The target is a bacterial ribosomal subunit interface protein: MRWQMMFDRVATTGDIKEKFAKKFAGLETYLGRMKDKIGVGFVTLSRGERWGYKVKTMMRLPGKEIVAEGKSETLLSAMDETYNKVSREIRQYLERIREKRKR

The starting binder is an antibody Fv: VH: EVQLVESGGGLVQPGGSLRLSCAASGFTLSTNFIHWVRQAPGKGLEWVAYINSSMSVNSYADSVKGRFTISADTSKNTAYLQMNSLRAEDTAVYYCARQRPPGRGGPFTIQENNFDYWGQGTLVTVSS VL: DIQMTQSPSSLSASVGDRVTITCRASQSISSALAWYQQKPGKAPKLLIYSASSLQSGVPSRFSGSRSGTDFTLTISSLQPEDFATYYCQQALTSPVTFGQGTKVEIK

Here is the predicted structure of the unmutated complex.
Amino acid sequence: MRWQMMFDRVATTGDIKEKFAKKFAGLETYLGRMKDKIGVGFVTLSRGERWGYKVKTMMRLPGKEIVAEGKSETLLSAMDETYNKVSREIRQYLERIREKRKR
Amino acid sequence: EVQLVESGGGLVQPGGSLRLSCAASGFTLSTNFIHWVRQAPGKGLEWVAYINSSMSVNSYADSVKGRFTISADTSKNTAYLQMNSLRAEDTAVYYCARQRPPGRGGPFTIQENNFDYWGQGTLVTVSS
Amino acid sequence: DIQMTQSPSSLSASVGDRVTITCRASQSISSALAWYQQKPGKAPKLLIYSASSLQSGVPSRFSGSRSGTDFTLTISSLQPEDFATYYCQQALTSPVTFGQGTKVEIK
Repeated sequence: MRWQMMFDRVATTGDIKEKFAKKFAGLETYLGRMKDKIGVGFVTLSRGERWGYKVKTMMRLPGKEIVAEGKSETLLSAMDETYNKVSREIRQYLERIREKRKR
Repeated sequence: EVQLVESGGGLVQPGGSLRLSCAASGFTLSTNFIHWVRQAPGKGLEWVAYINSSMSVNSYADSVKGRFTISADTSKNTAYLQMNSLRAEDTAVYYCARQRPPGRGGPFTIQENNFDYWGQGTLVTVSS
Repeated sequence: DIQMTQSPSSLSASVGDRVTITCRASQSISSALAWYQQKPGKAPKLLIYSASSLQSGVPSRFSGSRSGTDFTLTISSLQPEDFATYYCQQALTSPVTFGQGTKVEIK
């Protein structure tokens, strides 16, 4: 599973990529074998219009597109928010697939 | 083969409107960052806007915010730049360009905002 | 916004000369720097990305380097087809910004 990160009005360097990579690697735990069927995921880091930072995440699963957004005073807190939203949607998607297979 | 073809340029009066088109072939436009970059006659390059339809994101240079709108039609593999309230300083050749996708760089890569393919440009002249 | 200061604004050189163009960023952009070549009446062409990586199909006489916020494009042996204007561009973040350009003329 591969991720592309893009910056929009955020000129940060240093370890931010590594922290995002470590956090988003955790999504593979929920996906199992399905991670091999997923194309490239996208993360955009931007400033909020009035305050703080925004992190937007997009990935595609078979038959579902997940787009989630986190917004916070820090990039890392915004990352945590978007990660939690994506993780919840992945779990709901997988539960829906398991229920269909039982039927 | 990757190609980008701009159209829709022309002569327009100040305060007028034009819509530019950027037809893409050889790749899927909606999953890429597509940019507009302009160049006034005899001058340098100025970034205008980008769109990525799949992520539902776009951004504009301050000089065009509120006047220009970038959009895309995925069924036609085409991006658009709607230009309203045109001014003399908007006179330029307008290029569309594809943001270079990252190569092999591991499971998590930064996609730098550089452009590997450009159209040949379309001229917009704003003159009374 | 990140400003890119490019020098010189123009230069003249003979075929076979080593040519160096410099570009300075107003703040750190790590290695997120691109170089473009533009010939009259044509779109820019990507030469170098990530400060030192050669774009596919670009001759090996072109190279790029970085020292802090200072970036250099080098043409090791100038050819007649290298007559053009060269632009640097910070590629770290939007708004994307370009240097003012360097016109290379062949004597």

Binder residues carry HC (heavy chain) or LC (light chain) and are numbered sequentially along each chain; unlabelled residues belong to the target. All structures and binding effects here are computed, and none has been measured.

The site centers on the target's N-terminal strand. CDR-H3 pairs with the backbone of Trp3 and Met5, while HC Phe108 nestles against these two and the helix residues Phe20, Ala21 and Phe24. CDR-L3 follows Phe7 through Ala11, and CDR-H2 reaches Phe42 and Met58 on nearby strands.

Is HC Ser54Trp deleterious to binding?

Prediction: No, it is neutral. The CDR-H2 serine hydrogen-bonds to Arg60, whereas tryptophan lies across Phe42, Met58 and Arg60 and bonds to Glu65. HC Tyr50 loses Asp8, which may offset the added packing. The starting design remains the current lead.

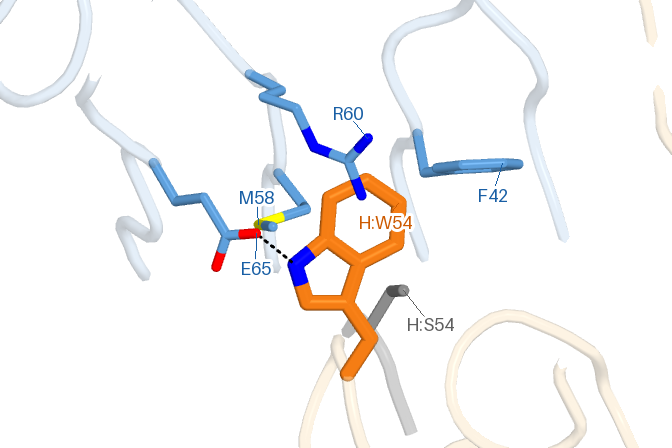
HC Ser54Trp near Phe42, Met58, Arg60 and Glu65, with the old side chain gray, the new one orange and target residues blue. Only one of the repeated predictions is pictured each time, with dashes for its possible hydrogen bonds; the description keeps to bonds found in a majority of the models.

Does HC Phe33Tyr/HC Thr109Glu/LC Ser94Val cost us anything in binding?

Prediction: No, it gains binding and becomes the current lead. HC Tyr33 in CDR-H1 keeps the packing on Met6, and its hydroxyl reaches Thr44. LC Val94 gives up serine's hydrogen bond to Asp8 but adds a backbone bond to Phe7, perhaps extending the strand pairing. HC Glu109 makes no stable contact in this model, where threonine paired with Trp3 and Met5. No one mutation can be credited.

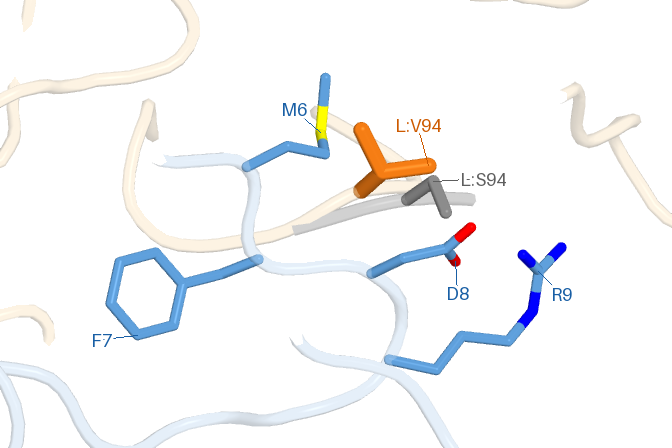
LC Ser94Val beside Met6, Phe7, Asp8 and Arg9.

What is the net effect of HC Ser54Val/HC Asn58Ser/HC Arg104Asp?

Prediction: No net effect on binding. HC Val54 exchanges the Arg60 hydrogen bond for nonpolar contact with Met58, apparently an even trade. HC position 58 stays unengaged, and HC 104 only grazes Arg2 with either charge. We keep the current lead.

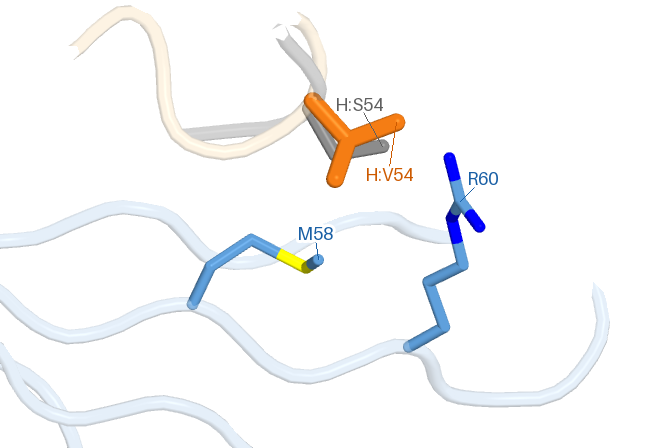
HC Ser54Val with Met58 and Arg60.

Should I prioritize HC Gly103Phe/HC Pro107Thr/HC Phe108Trp/LC Val94Ser?

Prediction: No particular reason; binding is about the same, so we leave it. The larger HC Trp108 keeps the aromatic pocket and adds Met5, Lys17 and Val43. HC Thr107 pairs with Trp3, and LC Ser94 bonds to Asp8 again. Against that, HC Phe103 loses glycine's backbone bond to Arg2, and HC Tyr33 lets go of Thr44.

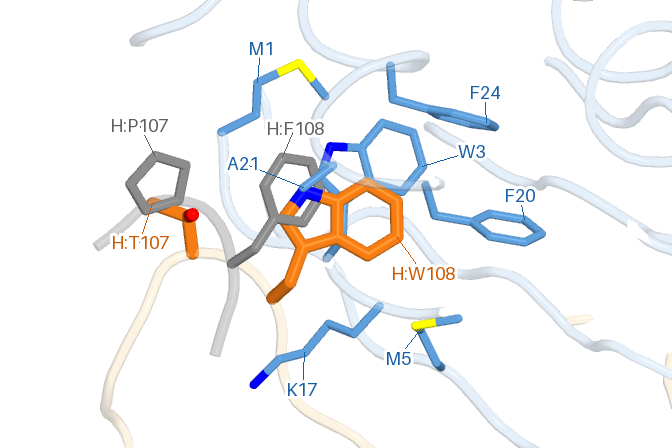
HC Phe108Trp/HC Pro107Thr among Trp3, Met5, Lys17, Phe20, Ala21 and Phe24.

Is HC Gly106Ser deleterious?

Prediction: No, binding is essentially unchanged, and the current lead stays. Either residue merely brushes the target's N-terminus from CDR-H3. Elsewhere, HC Thr31 gains contact with Phe42 and HC Gly103 loses its bond to Arg2.

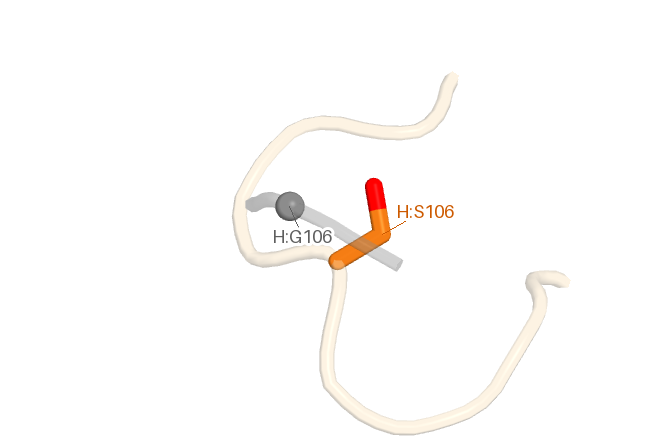
HC Gly106Ser, with no target residue close enough to draw.

Do we pay a price for HC Tyr33Gly/HC Ser56Thr/HC Pro101Arg/LC Leu92Pro?

Prediction: No cost; binding holds, though the pose shifts. HC Gly33 abandons Met6 and Thr44, LC Pro92 loses the packing on Ala11 and Thr13, and HC Arg101 brings a like charge near Arg2. Compensation may come from HC Val57, which moves onto Met6 and Thr44, and from a backbone bond between HC Thr56 and Lys56. Nothing is carried forward.

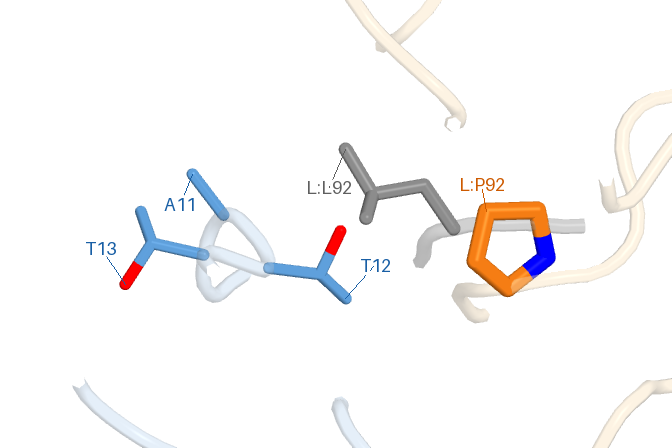
LC Leu92Pro beside Ala11, Thr12 and Thr13.

Where does HC Val57Ala/HC Gly105Met/LC Leu92Ile/LC Thr93Ile leave binding on balance?

Prediction: About where it was, so the current lead stands. Both HC positions are marginal before and after. The two LC isoleucines settle on Thr12, giving up the packing on Ala11, Thr13 and Phe7 and threonine's hydrogen bonds to the backbone of Phe7, Arg9 and Val10. The contacts do not explain why this is tolerated.

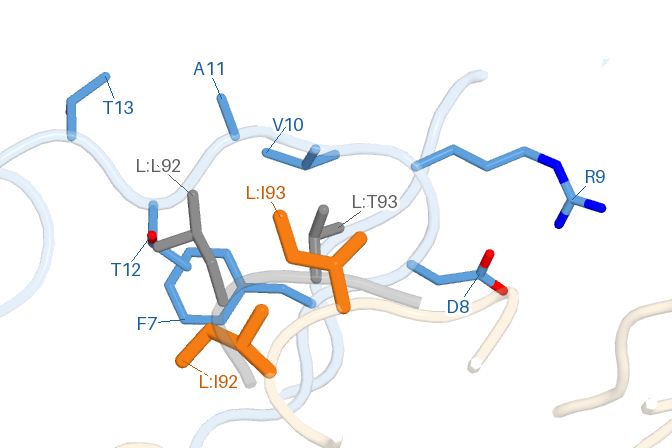
LC Thr93Ile/LC Leu92Ile along the target from Phe7 to Thr13.

Is LC Leu92Phe worth prioritizing?

Prediction: Not particularly; binding holds level, and we pass. Leucine rests on Ala11 and Thr13, while the ring only skims Phe7, Thr12 and Lys17. New hydrogen bonds from HC Tyr33 to Val43 and HC Arg100 to Gln4 may make up the difference.

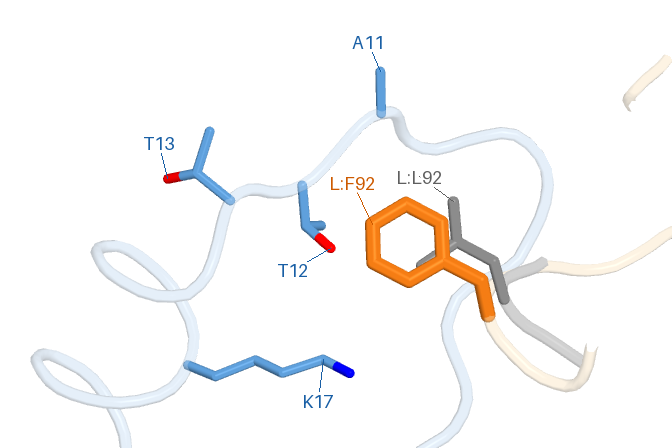
LC Leu92Phe near Ala11, Thr12, Thr13 and Lys17.

Is HC Tyr33Gly/HC Tyr50Arg/LC Leu92Glu deleterious?

Prediction: Yes, binding weakens, and the mutant is dropped. HC Gly33 again leaves Met6 and Thr44. HC Arg50 in CDR-H2 retains Met6 but swaps tyrosine's hold on Asp8 for a bond to the Phe7 backbone, and HC Met55 slips off Lys56 and Met58. LC Glu92 forms a salt bridge with Lys17, yet the total still falls. HC Tyr33Gly was tolerated in other company, so the new charges, or removing both rings beside Met6, may be responsible.

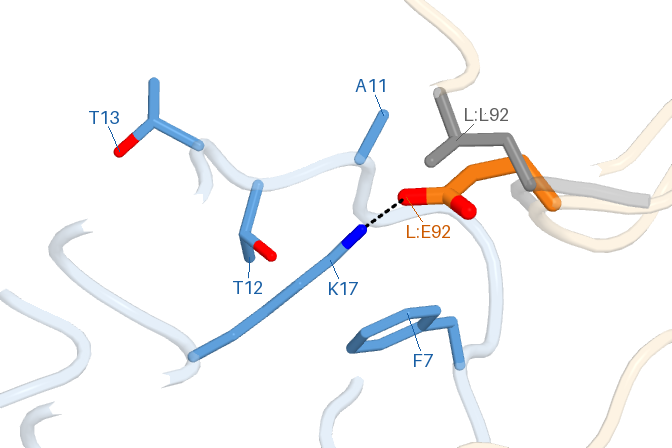
LC Leu92Glu with Phe7, Ala11, Thr12, Thr13 and Lys17.

Does HC Asn52Leu/HC Ser54Val/HC Arg104Asp/HC Phe115Leu cost any binding?

Prediction: No, binding improves, and this is now the current lead. HC Leu52 packs on Phe42, where asparagine had no lasting contact, and HC Val54 trades Arg60 for Phe42 and Met58. HC Asp104 remains peripheral and HC 115 stays off the target. Greater coverage of this hydrophobic patch plausibly outweighs the lost hydrogen bonds, including HC Tyr33 to Thr44 and HC Tyr50 to Asp8. HC Ser54Val and HC Arg104Asp appeared in a neutral mutant earlier, which points toward the leucines without isolating either.

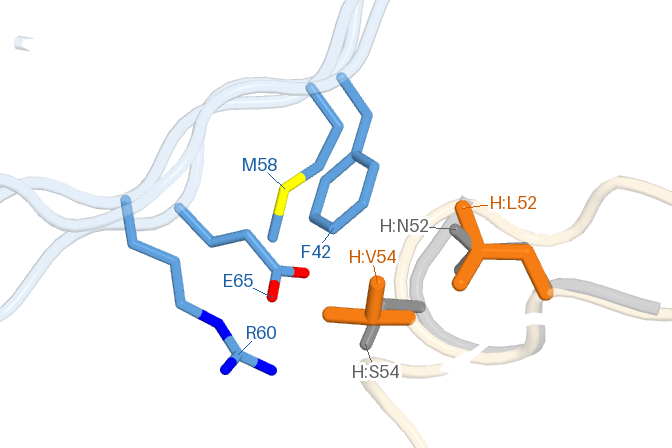
HC Ser54Val/HC Asn52Leu facing Phe42, Met58, Arg60 and Glu65.

What is the net effect of HC Asn58Gln/HC Pro107Val/HC Glu109Gln?

Prediction: No real change in binding, and no new lead. In the current lead, HC Glu109 pairs with Trp3 and Met5 and forms a salt bridge with Arg2. Glutamine loses the bridge but keeps the pairing, and HC Val107 preserves proline's bond to Trp3. HC Gln58 loses only a faint touch on Asp8. The backbone seems to matter more here than the side chains.

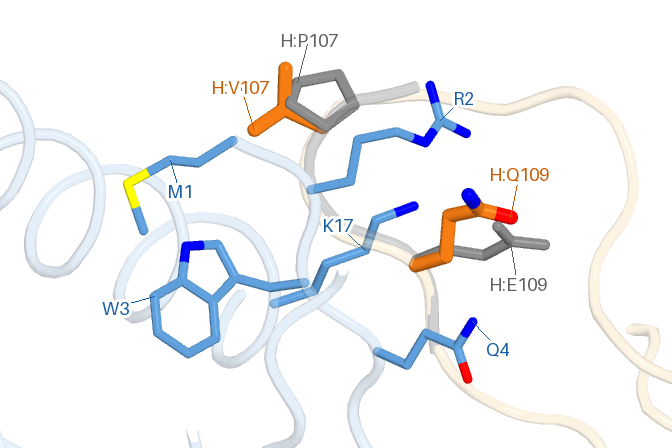
HC Glu109Gln/HC Pro107Val near Arg2, Trp3, Gln4 and Lys17.

Should I put HC Thr31Tyr/HC Tyr33His/HC Glu109Ser/LC Gln27Tyr first when choosing what to make?

Prediction: No particular reason; binding is similar, so the current lead stays. Two peripheral positions engage: HC Tyr31 bonds to Arg60 and Glu65, and LC Tyr27 packs on Ala11. HC His33 still covers Met6 and Phe42, and HC Ser109 keeps the strand pairing without the salt bridge. HC Val54 loses Phe42, possibly cancelling the additions.

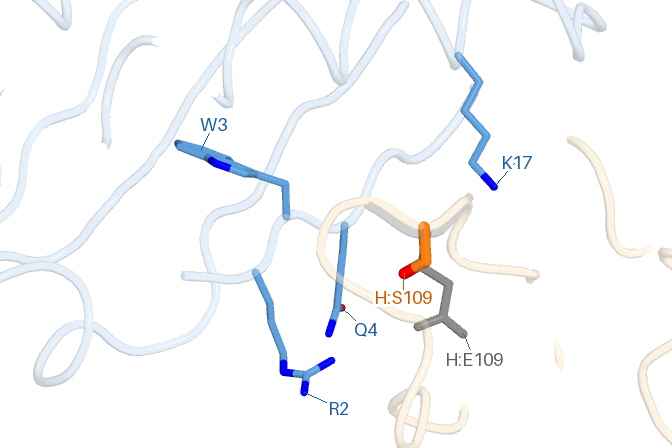
HC Glu109Ser alongside Arg2, Trp3, Gln4 and Lys17.

Is HC Gly106Ser deleterious in this newer background?

Prediction: No, it is neutral and is not adopted. Glycine's backbone bond to Arg2 fades to a glancing contact, while HC Asp104 picks up a salt bridge to the same arginine.

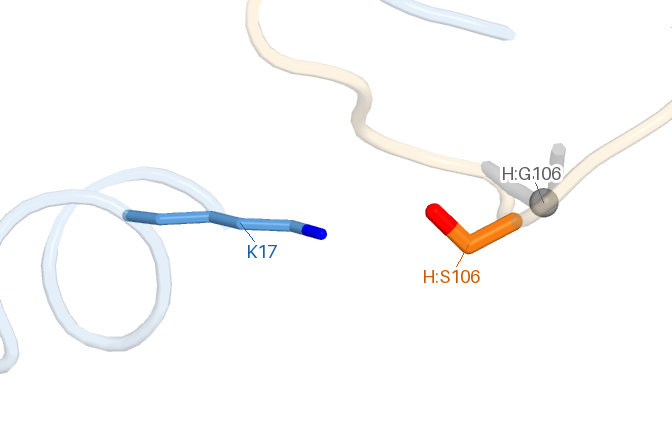
HC Gly106Ser with Lys17.

Does HC Gln99Ala cost us anything?

Prediction: No, it gains binding and becomes the current lead. Glutamine at the base of CDR-H3 only grazes Met6, and alanine has no steady contact. LC Val94 now packs on Met6, and HC Asp104 forms a salt bridge with Arg2. That bridge also appeared with the neutral HC Gly106Ser, so a likelier explanation is that trimming a polar side chain lets the loops settle around Met6.

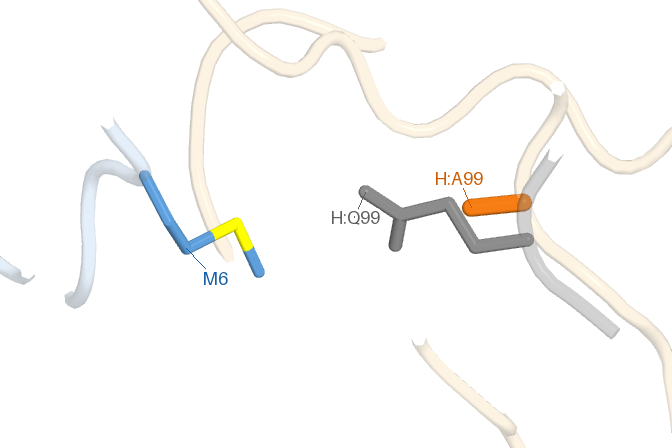
HC Gln99Ala next to Met6.

What is the net effect of HC Pro107Arg/HC Phe108Tyr/LC Val94Ser?

Prediction: A net loss in binding, so the current lead stays. HC Arg107 keeps the Trp3 pairing and adds a salt bridge to Glu28. HC Tyr108 moves toward Lys17 and loses Met5 and Phe24, perhaps because its hydroxyl suits the nonpolar pocket poorly. LC Ser94 bonds to Asp8 but loses the Met6 packing and Phe7 pairing. That reversion was tolerated in an earlier combination, and the blame cannot be assigned to one mutation.

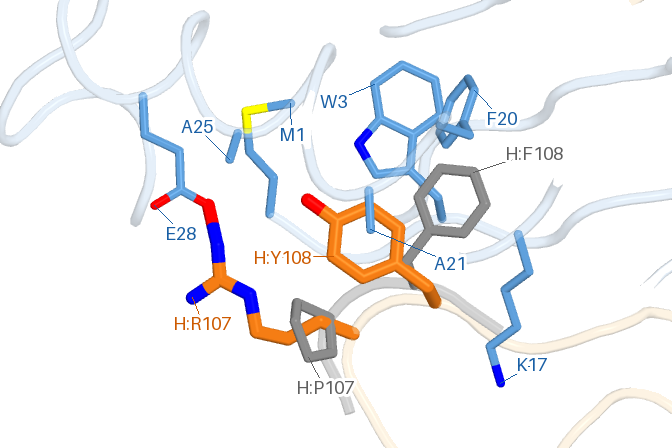
HC Phe108Tyr/HC Pro107Arg among Trp3, Lys17, Phe20, Ala21 and Glu28.

The best design overall carries HC Phe33Tyr/Asn52Leu/Ser54Val/Gln99Ala/Arg104Asp/Thr109Glu/Phe115Leu and LC Ser94Val. It is predicted to bind far better than the start, with a confidently modelled interface: VH: EVQLVESGGGLVQPGGSLRLSCAASGFTLSTNYIHWVRQAPGKGLEWVAYILSVMSVNSYADSVKGRFTISADTSKNTAYLQMNSLRAEDTAVYYCARARPPGDGGPFEIQENNLDYWGQGTLVTVSS VL: DIQMTQSPSSLSASVGDRVTITCRASQSISSALAWYQQKPGKAPKLLIYSASSLQSGVPSRFSGSRSGTDFTLTISSLQPEDFATYYCQQALTVPVTFGQGTKVEIK

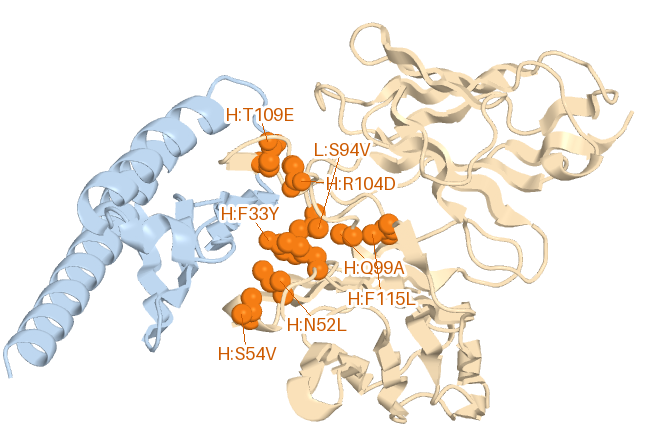
The final complex, with the target pale blue, the binder pale orange and side chains that differ from the start as orange spheres.

The predictions favor a binder that pairs backbone to backbone with the N-terminal strand and loop: HC 107, 109 and 111 along Trp3 and Met5, and LC 94 along Phe7 and Arg9. Side chains at HC 107 and 109 can vary. HC 108 does well with phenylalanine, or tryptophan, in the pocket of Trp3, Met5, Phe20, Ala21 and Phe24, with HC Ile110 covering Phe7 nearby.

They also favor hydrophobic residues at HC 52, 54 and 55 over Phe42 and Met58. Around Met6, they prefer rings at HC 33 and 50, valine at LC 94 and a small residue at HC 99, the only gain traced to a single mutation.

The combinations to avoid in these models are those that strip both rings from beside Met6 while adding charges, or that make HC 108 and LC 94 more polar alongside an arginine at HC 107. Extra salt bridges and rim contacts do not reliably improve predicted binding, so they are a poor trade for hydrophobic packing.